# Mutating an antibody Fv against an XRE family regulator

The target is an XRE family transcriptional regulator from Anaerotruncus, possibly a single domain of it: MACDNTGTGGILMGKEEIAKRIKNARVAAGFTQSDAAKRLGISYQAVSNYERGINRIDSDTLNKLCNIYSVSINSILSPESEVPPSASTEDNELQEYLEYLKSREDGRMLFSLAKNATKEDVMRAIAIIEALTKKEERQE

The starting Fv, with each chain numbered sequentially: VH: QVQLKESGPGLVAPSQSLSITCTVSGFSLTSYHVNWVRQPPGKGLEWLGMIEDDGDLDYNSALKSRLSISKDNSKSQVFLKMNSLHTDDTARYYCARSDEDGITYWGQGTTLTVSS VL: DIQMTQSPASLSASVGETVTITCRASGNIHNNLAWYQQKQGKSPQLLVYYASNLADGVPSRFSGSGSGTQYSLKINSLQPEDFGSYYCQHQYTPILTFGGGTKLEIK

The two are predicted to dock like this:
Amino acid sequence: MACDNTGTGGILMGKEEIAKRIKNARVAAGFTQSDAAKRLGISYQAVSNYERGINRIDSDTLNKLCNIYSVSINSILSPESEVPPSASTEDNELQEYLEYLKSREDGRMLFSLAKNATKEDVMRAIAIIEALTKKEERQE
Amino acid sequence: QVQLKESGPGLVAPSQSLSITCTVSGFSLTSYHVNWVRQPPGKGLEWLGMIEDDGDLDYNSALKSRLSISKDNSKSQVFLKMNSLHTDDTARYYCARSDEDGITYWGQGTTLTVSS
Amino acid sequence: DIQMTQSPASLSASVGETVTITCRASGNIHNNLAWYQQKQGKSPQLLVYYASNLADGVPSRFSGSGSGTQYSLKINSLQPEDFGSYYCQHQYTPILTFGGGTKLEIK
Repeated sequence: MACDNTGTGGILMGKEEIAKRIKNARVAAGFTQSDAAKRLGISYQAVSNYERGINRIDSDTLNKLCNIYSVSINSILSPESEVPPSASTEDNELQEYLEYLKSREDGRMLFSLAKNATKEDVMRAIAIIEALTKKEERQE
Repeated sequence: QVQLKESGPGLVAPSQSLSITCTVSGFSLTSYHVNWVRQPPGKGLEWLGMIEDDGDLDYNSALKSRLSISKDNSKSQVFLKMNSLHTDDTARYYCARSDEDGITYWGQGTTLTVSS
Repeated sequence: DIQMTQSPASLSASVGETVTITCRASGNIHNNLAWYQQKQGKSPQLLVYYASNLADGVPSRFSGSGSGTQYSLKINSLQPEDFGSYYCQHQYTPILTFGGGTKLEIK
């Protein structure tokens, strides 16, 4: 039996997994397809097309989606456990984020709680924080 | 099993209003988007607008001031209204359902003639 | 609004020939393009979506291609049932404009 992992380079993300990650990023940002379409200035059909996994998405579109969804392009294109990002802005941002969290008592507490929390509990906490943030903005 | 059927007045005088009803079966209007498209005799297709599953609307920019699309989910009906008719509005009017691929299910269309 | 320029407006070809219809968008539509076939007296039917993907039941002699602003529909080995009108439509911005159409006549 021949290996079907595209030879030695079987670590590159296929178009189906890229589309799945794009959909997951949209959902994680809290957008429906219609919400994303409106923020992107495009049609519902276009957002749907990009999530079907049937064509490899062009780089200009992917950059635009990543900007709106607030994710790095590497989080969409690279297997996170197998192909580390090059020395990049993302590594520097993560390091800054960790130092910021370490410098705050409430940040250290949040990290400690999240470390031991279930996925369900973490998702509930995220929803609560989002609700509080939106309420504060509306009071403005 | 998915079906859409247009029903309209057939003949309308200029400056009057058009009202066409699209009756759908085989799917829920709360799960799919419905488009309106027209085709003047011997001419090409013109997209008029779309009502989304959640009721959001998009209209052809050139016709937006004269168009109104609405629906009644419980009756499985989508409505197209167009005001201030001209003879140029003479066309076959279609309602059509979108799916993930595009506009895949079309009604047979109903002919509107705008004439004195 | 993005406008679609479709050519040719009409085309005559014989059974067995290969034909190509083109569509140009006034702005980049990022492969969000569909092709429709309309036989005389019938409603349109989707042939191709997202530039190059065949809708269910469409014969493999049809193919779509292109990127950016330039797109094509190719029909290999033309059959008698292929005559009719063909329309492109962009699927990119909320106003889903059709091209002007191509009437394909069999010699």

All structures and binding effects described here are computed, and none has been measured.

## Design 1: light p.Gln91Ser

Light Gln91, in CDR-L3, packs on target Gln45 and hydrogen-bonds to Asn49, while its backbone bonds to Ser43 and Ala46. Once serine is introduced, the Fv becomes a weaker predicted binder, so the starting design remains the incumbent, the best so far.

Ser91 keeps the Ser43 and Gln45 contacts but loses the other two, and light Asn32 loses its bond to target Tyr50. Serine is probably too short to reach Asn49.

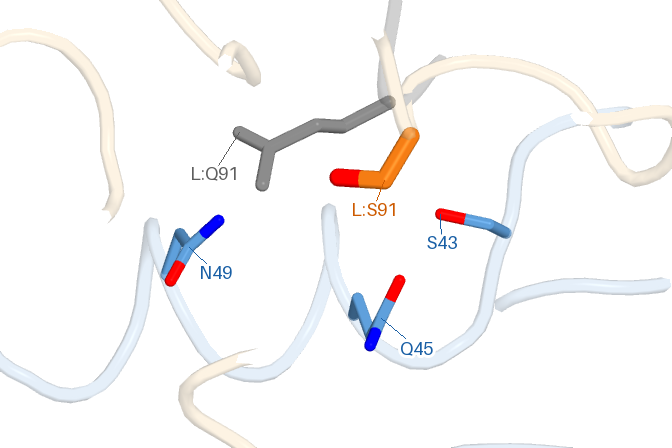
Light p.Gln91Ser beside target Ser43, Gln45 and Asn49, with the old side chain gray, the new one orange and the target blue. Here and below, any dashes link polar atoms that lie close in one sampled model; the text follows the consensus of the predictions, so the two can differ.

## Design 2: heavy p.Asp101Gln/p.Gly102Ala and light p.Tyr92Asn

Heavy Asp101 forms a salt bridge with target Arg52, and heavy Gly102 grazes Gln45. Light Tyr92 packs on target Ile42 and bonds through its backbone to Ser43. The verdict on this variant: it is predicted to bind far worse.

No reliable pose emerges. Losing a charge pair and an aromatic ring together could be costly, but the three effects cannot be separated.

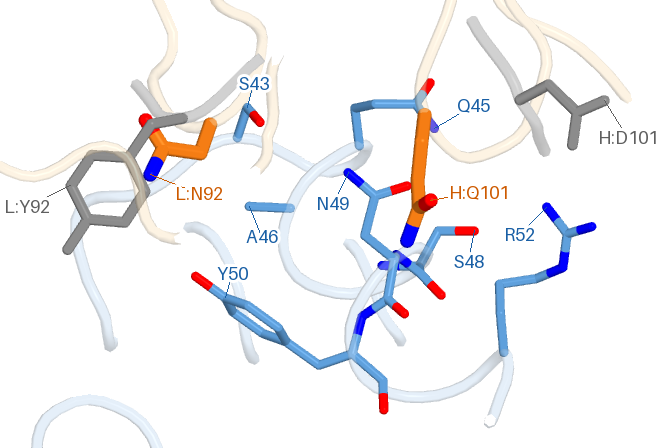
Light p.Tyr92Asn and heavy p.Asp101Gln, overlaid on the earlier pose near target Ser43, Tyr50 and Arg52.

## Design 3: light p.Tyr49Phe/p.Gln91Ser

Light Tyr49, a framework residue, lies against target Arg52 and Ile54. Light Gln91 contacts target Ser43, Gln45, Ala46 and Asn49. This variant's predicted binding outperforms the incumbent's, and both mutations are carried forward.

Phe49 keeps the same partners, and Ser91 again holds only Ser43 and Gln45. Since Ser91 alone was unfavorable, the comparison with design 1 credits Phe49. Perhaps a ring without a hydroxyl is easier to bury beside Ile54, although the contacts show no difference.

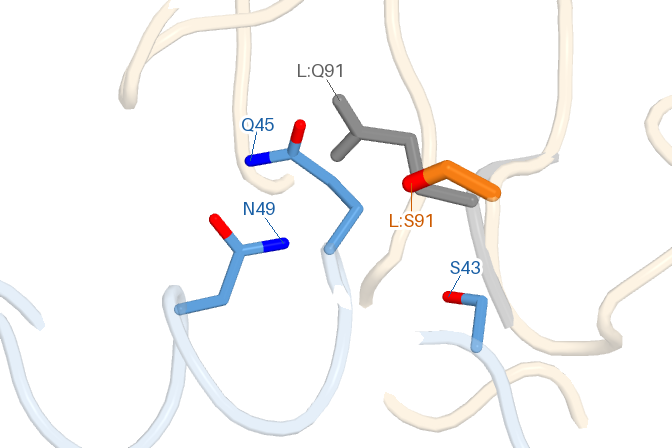
Light p.Gln91Ser with target Ser43, Gln45 and Asn49.

## Design 4: light p.Tyr50Ile/p.Ser52Arg/p.Tyr92Phe

Light Tyr50, in CDR-L2, rests on target Asn49, Tyr50, Ile54 and Asn55. Light Ser52 skims target Asn55, and light Tyr92 holds Ile42 and Ser43. One would expect this variant to bind more weakly than the incumbent.

Ile50 loses the packing on target Tyr50 and a backbone bond to Asn55. Arg52 of the light chain finds no stable partner, and Phe92 drops a bond to target Ser43. Isoleucine may cover this broad patch less well than a ring, though the other mutations could contribute.

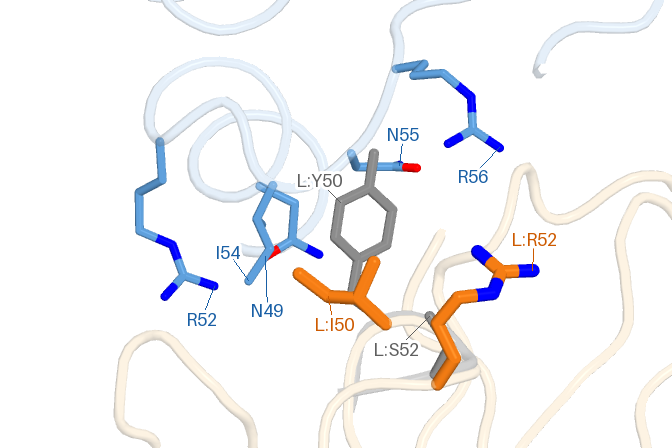
Light p.Tyr50Ile/p.Ser52Arg near target Asn49, Ile54 and Asn55, with the old binder overlaid on the new pose.

## Design 5: heavy p.Gly102Asp

Heavy Gly102, in CDR-H3, only brushes target Gln45. What aspartate does, in essence, is sharply reduce predicted binding.

Asp102 still makes little contact. Heavy Glu100 stops packing on target Arg52, while heavy Ser98 gains a bond to Tyr44. These shifts hardly explain so large a loss. The loop may need glycine's small size or backbone freedom.

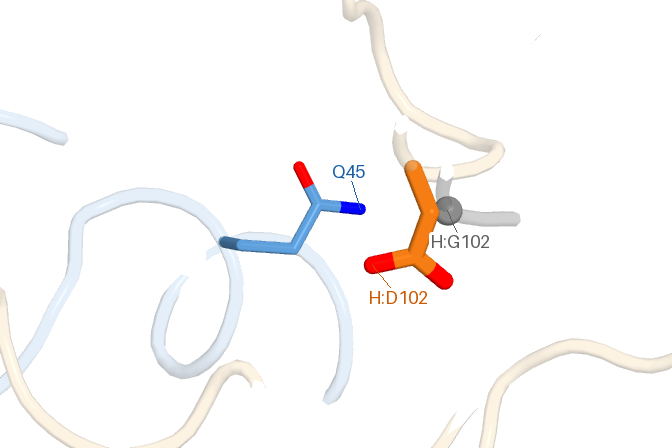
Heavy p.Gly102Asp beside target Gln45.

## Design 6: heavy p.Asp56Ala and light p.Asn53Tyr/p.Tyr92Arg

Heavy Asp56 pairs with target Lys38. Light Asn53 packs on target Ile54 and bonds to Asn55, and light Tyr92 sits on Ile42 and Ser43. With these mutations introduced, the Fv becomes a weaker binder in the model.

Ala56 gives up the salt bridge, and Tyr53 the Asn55 bond. Light Arg92 adds bonds to target Tyr50 and Thr61, but heavy Glu100 loses its backbone bonds, and heavy Asp54 nears the like-charged target Asp35. The new bonds apparently cannot repay these costs.

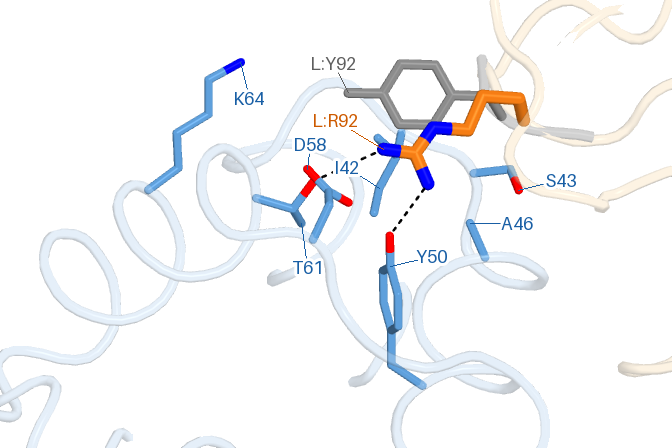
Light p.Tyr92Arg among target Ile42, Ser43, Tyr50 and Thr61.

## Design 7: heavy p.Gly102Asp and light p.Pro94Asn

Heavy Gly102 lies at the edge of target Gln45, and light Pro94 packs on target Ile42. Here is how the pair fares: predicted binding is much worse.

The model cannot place the Fv with confidence. Asp102 was already damaging by itself, so this result says little about Asn94.

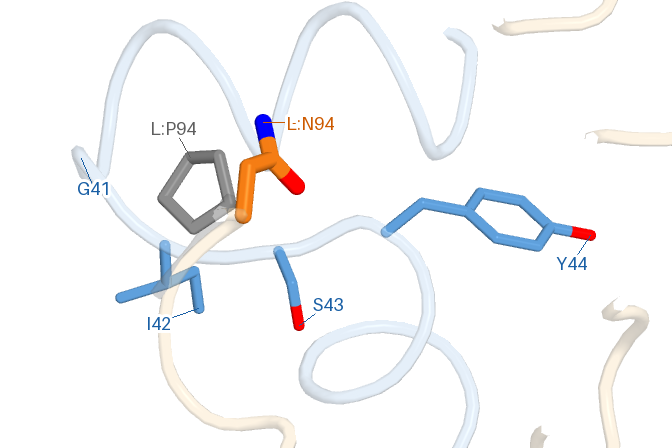
Light p.Pro94Asn beside target Gly41, Ile42, Ser43 and Tyr44.

## Design 8: heavy p.Ser98Arg

Heavy Ser98, at the base of CDR-H3, has no lasting contact with the target. The arginine variant's computed binding falls far short of the incumbent's.

There is no dependable pose to inspect. A long, charged side chain might disturb the loop that presents heavy Glu100 and Asp101. A residue can matter without touching the target.

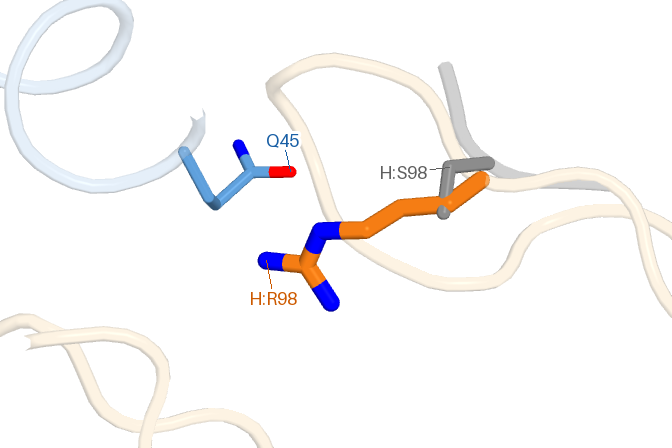
Heavy p.Ser98Arg overlaid on the earlier pose near target Gln45.

## Design 9: light p.Phe49His/p.Tyr50Arg/p.Pro94Ala

Light Phe49 and Tyr50 together cover target Ile54 and its neighbors, including Arg52, while light Pro94 meets Ile42. One would expect this variant to bind far more weakly than the incumbent.

No trustworthy complex is found. Plausibly the replacements strip hydrophobic cover from Ile54 and bring a positive charge near target Arg52, but no single mutation can be blamed.

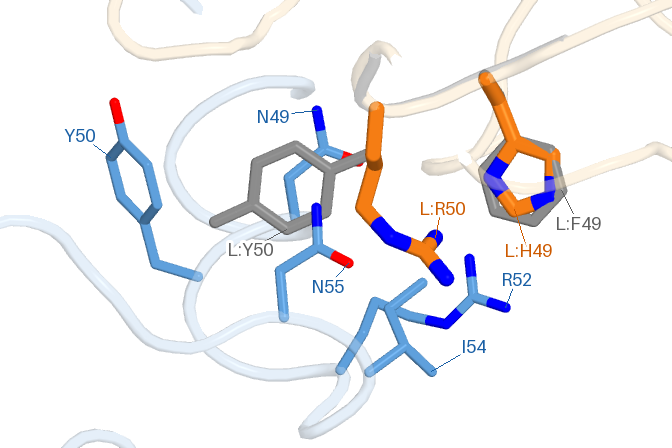
Light p.Phe49His/p.Tyr50Arg overlaid on the earlier pose near target Tyr50, Arg52 and Ile54.

## Design 10: light p.Asn32Ser

Light Asn32, in CDR-L1, packs on target Ala46 and Tyr50 and hydrogen-bonds to Asn49 and Tyr50. What serine does here is cut predicted binding steeply.

Ser32 scarcely reaches Ala46 and Asn49, and both bonds disappear. Light Phe49 also loses target Ile54, and light Tyr50 loses contacts with target Tyr50 and Asn55. The amide, which can both donate and accept hydrogen bonds, seems to anchor this whole region.

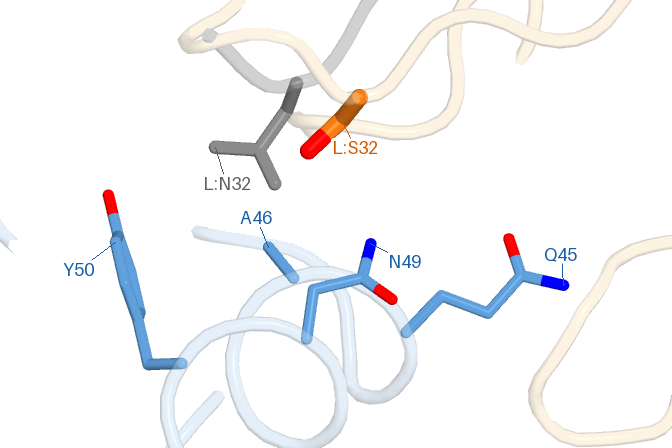
Light p.Asn32Ser facing target Ala46, Asn49 and Tyr50.

## Design 11: light p.Asn53Arg/p.Ser91Leu

Light Asn53 contacts target Ile54 and Asn55, and light Ser91 contacts Ser43 and Gln45. Once both mutations are in, the Fv is predicted to be a weaker binder.

Arg53 keeps the packing but not the Asn55 bond, and Leu91 gains no partners. Heavy Glu52 picks up a salt bridge to target Lys38, but heavy Glu100 loses its backbone bonds to Gln45 and Arg52. The larger side chains may nudge the Fv out of position.

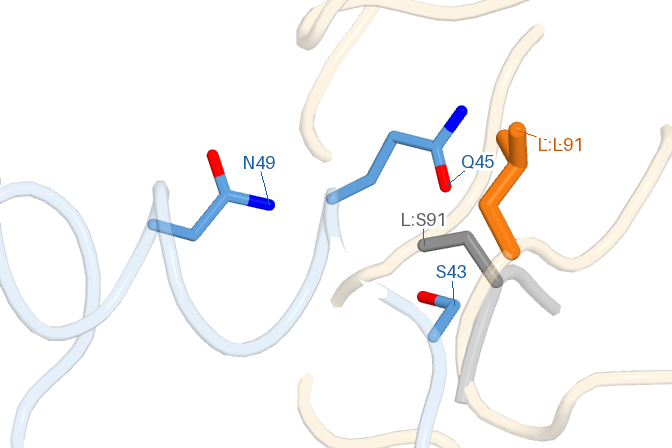
Light p.Ser91Leu with target Ser43, Gln45 and Asn49.

## Design 12: heavy p.Asp101Asn

Heavy Asp101 is salt-bridged to target Arg52. The upshot for the asparagine variant is that it binds worse in the prediction.

Asn101 still hydrogen-bonds to Arg52, and the other contacts hold. Because the two side chains have nearly the same shape, the negative charge is probably what counts.

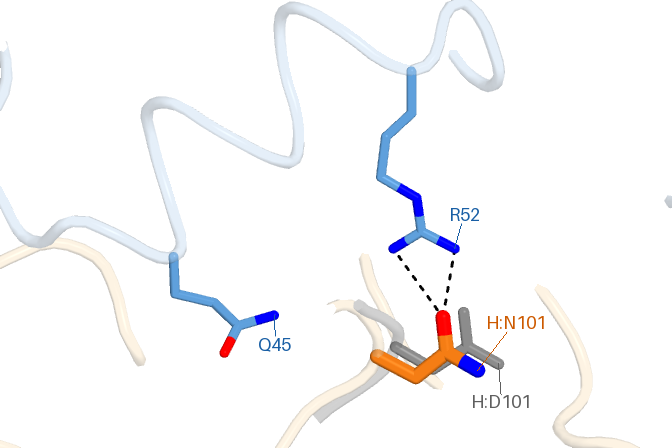
Heavy p.Asp101Asn near target Gln45 and Arg52.

## Design 13: heavy p.Glu52His

Heavy Glu52, in CDR-H2, makes only glancing contact with target Ser34 in the incumbent. The histidine variant's modelled binding underperforms the incumbent's.

His52 brushes Ser34 and Tyr44 without gripping either. Elsewhere, hydrogen bonds to target Ser43, Gln45 and Asn55 are lost, suggesting that the ring shifts the fit.

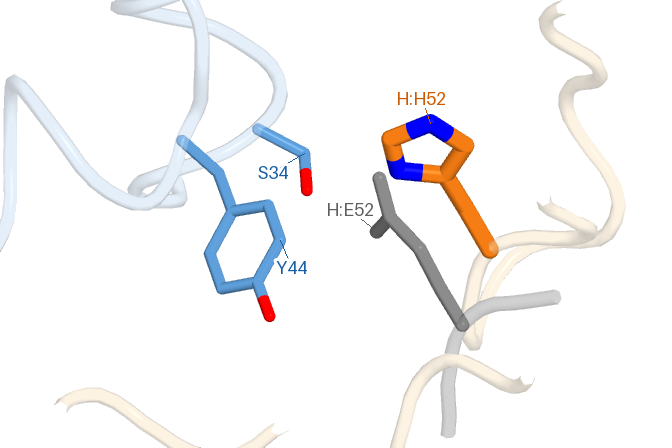
Heavy p.Glu52His beside target Ser34 and Tyr44.

## Design 14: heavy p.Asp54Ser and light p.Phe49Tyr/p.Pro94Gly

Heavy Asp54 has no stable target partner. Light Phe49 packs on target Arg52 and Ile54, and light Pro94 on Ile42. One would expect this combination to bind much more weakly than the incumbent.

Heavy Ser54 stays unengaged, light Tyr49 loses target Ile54, and light Gly94 leaves Ile42. Contacts with target Tyr50 also fall away. This fits a preference for Phe49, though glycine may also loosen CDR-L3.

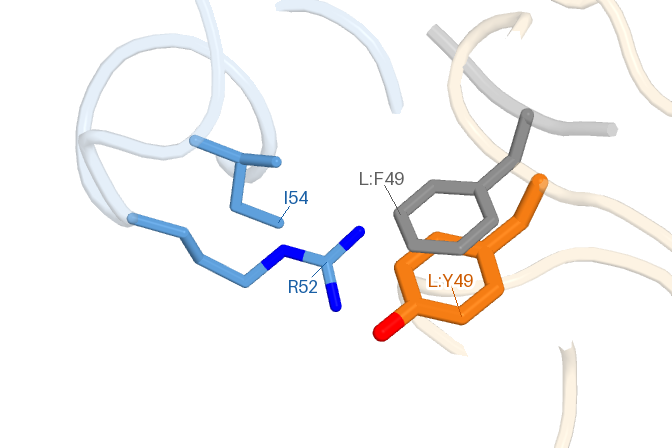
Light p.Phe49Tyr against target Arg52 and Ile54.

## Design 15: light p.Ser91Arg/p.Tyr92Phe

Light Ser91 and Tyr92 both bond through their backbones to target Ser43, packing on Gln45 and Ile42 respectively. What this pair does is greatly reduce predicted binding.

No convincing pose results. Design 4 retained a pose with Phe92, so crowding by Arg91 is the likelier cause, though it is not tested alone.

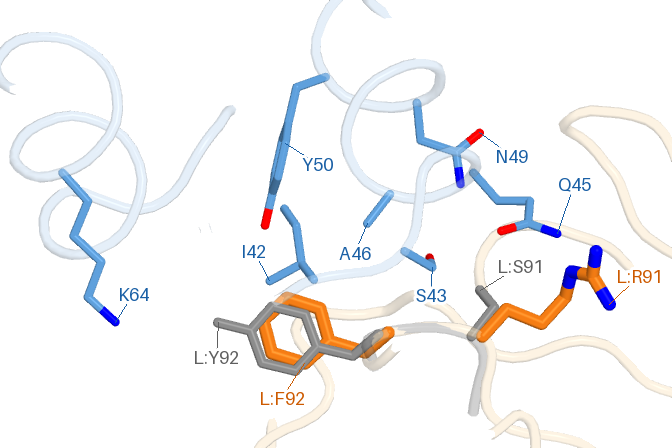
Light p.Ser91Arg/p.Tyr92Phe near target Ile42, Ser43, Gln45 and Asn49.

## Design 16: light p.Ser52Lys/p.Ala55Glu/p.Pro94Asn

Light Ser52 just reaches target Asn55, light Ala55 makes no regular contact, and light Pro94 packs on target Ile42. Once these mutations are introduced, the Fv becomes a tighter predicted binder and the new incumbent.

Lys52 now packs on target Asn55, and Asn94 on Ser43. Glu55 stays off the target, and heavy His33 loses its packing on target Tyr44. The added contact at the rim may help, but the credit belongs to the set. Asn94, seen in design 7, is evidently acceptable in this company.

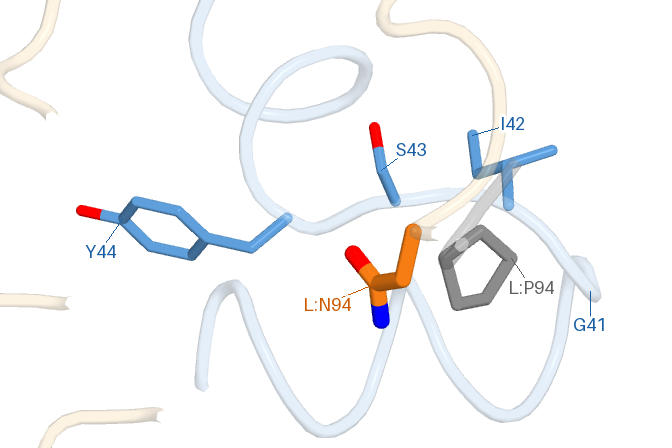
Light p.Pro94Asn alongside target Ile42, Ser43 and Tyr44.

## Design 17: light p.Asn31Asp

Light Asn31, in CDR-L1, lightly touches target Asn55. The finding for the aspartate variant: it is predicted to bind better, and the mutation is kept.

Asp31 grazes both Asn55 and target Arg56. No salt bridge appears, so the likely benefit is a looser attraction to the arginine's positive charge.

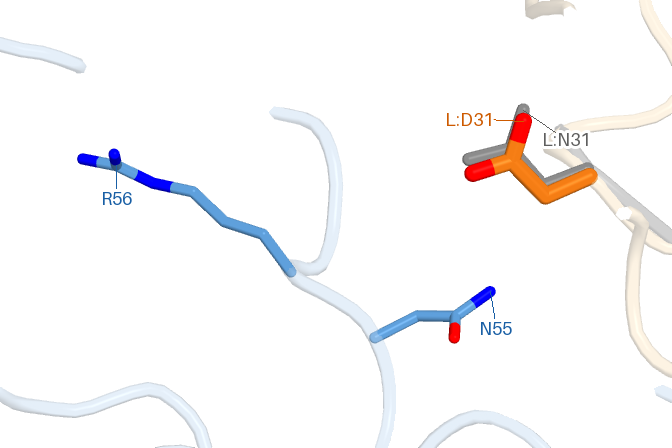
Light p.Asn31Asp near target Asn55 and Arg56.

## The resulting Fv

Design 17 is the best overall, with a confidently modelled interface and far better predicted binding than the start. It carries light p.Asn31Asp/p.Tyr49Phe/p.Ser52Lys/p.Ala55Glu/p.Gln91Ser/p.Pro94Asn and an unchanged heavy chain.

Its sequences are: VH: QVQLKESGPGLVAPSQSLSITCTVSGFSLTSYHVNWVRQPPGKGLEWLGMIEDDGDLDYNSALKSRLSISKDNSKSQVFLKMNSLHTDDTARYYCARSDEDGITYWGQGTTLTVSS VL: DIQMTQSPASLSASVGETVTITCRASGNIHDNLAWYQQKQGKSPQLLVFYAKNLEDGVPSRFSGSGSGTQYSLKINSLQPEDFGSYYCQHSYTNILTFGGGTKLEIK

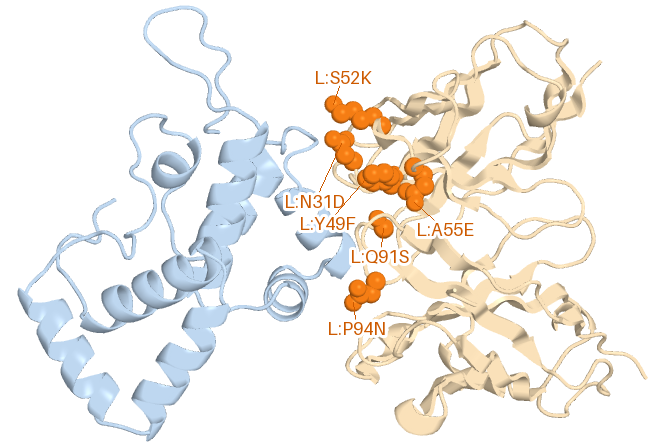
The final complex, with the target pale blue, the Fv pale orange and the mutated side chains as orange spheres.

## What this target wants

The predictions favor acidic side chains facing the target's basic ones: heavy Glu100 and Asp101 at Arg52, heavy Asp56 at Lys38, and light Asp31 near Arg56. Single mutations support the charges at heavy 101 and light 31.

Around target Ile54 they favor aromatic cover from light Phe49 and Tyr50, with light Asn53 and Lys52 meeting Asn55. Light Asn32 supplies the amide for target Asn49 and Tyr50, and light His30 bonds to Asp58 and Thr61. Along target Ile42 to Gln45, the favored arrangement is light Ser91, Tyr92 and Asn94, with backbone bonds from the first two to Ser43.

The predictions argue against shortening light Asn32, neutralizing heavy Asp101, or placing arginine at heavy 98, aspartate at heavy 102 or histidine at heavy 52. Leucine or arginine at light 91 and loss of the ring at light 50 or 92 also look unfavorable, though these appear only alongside other mutations.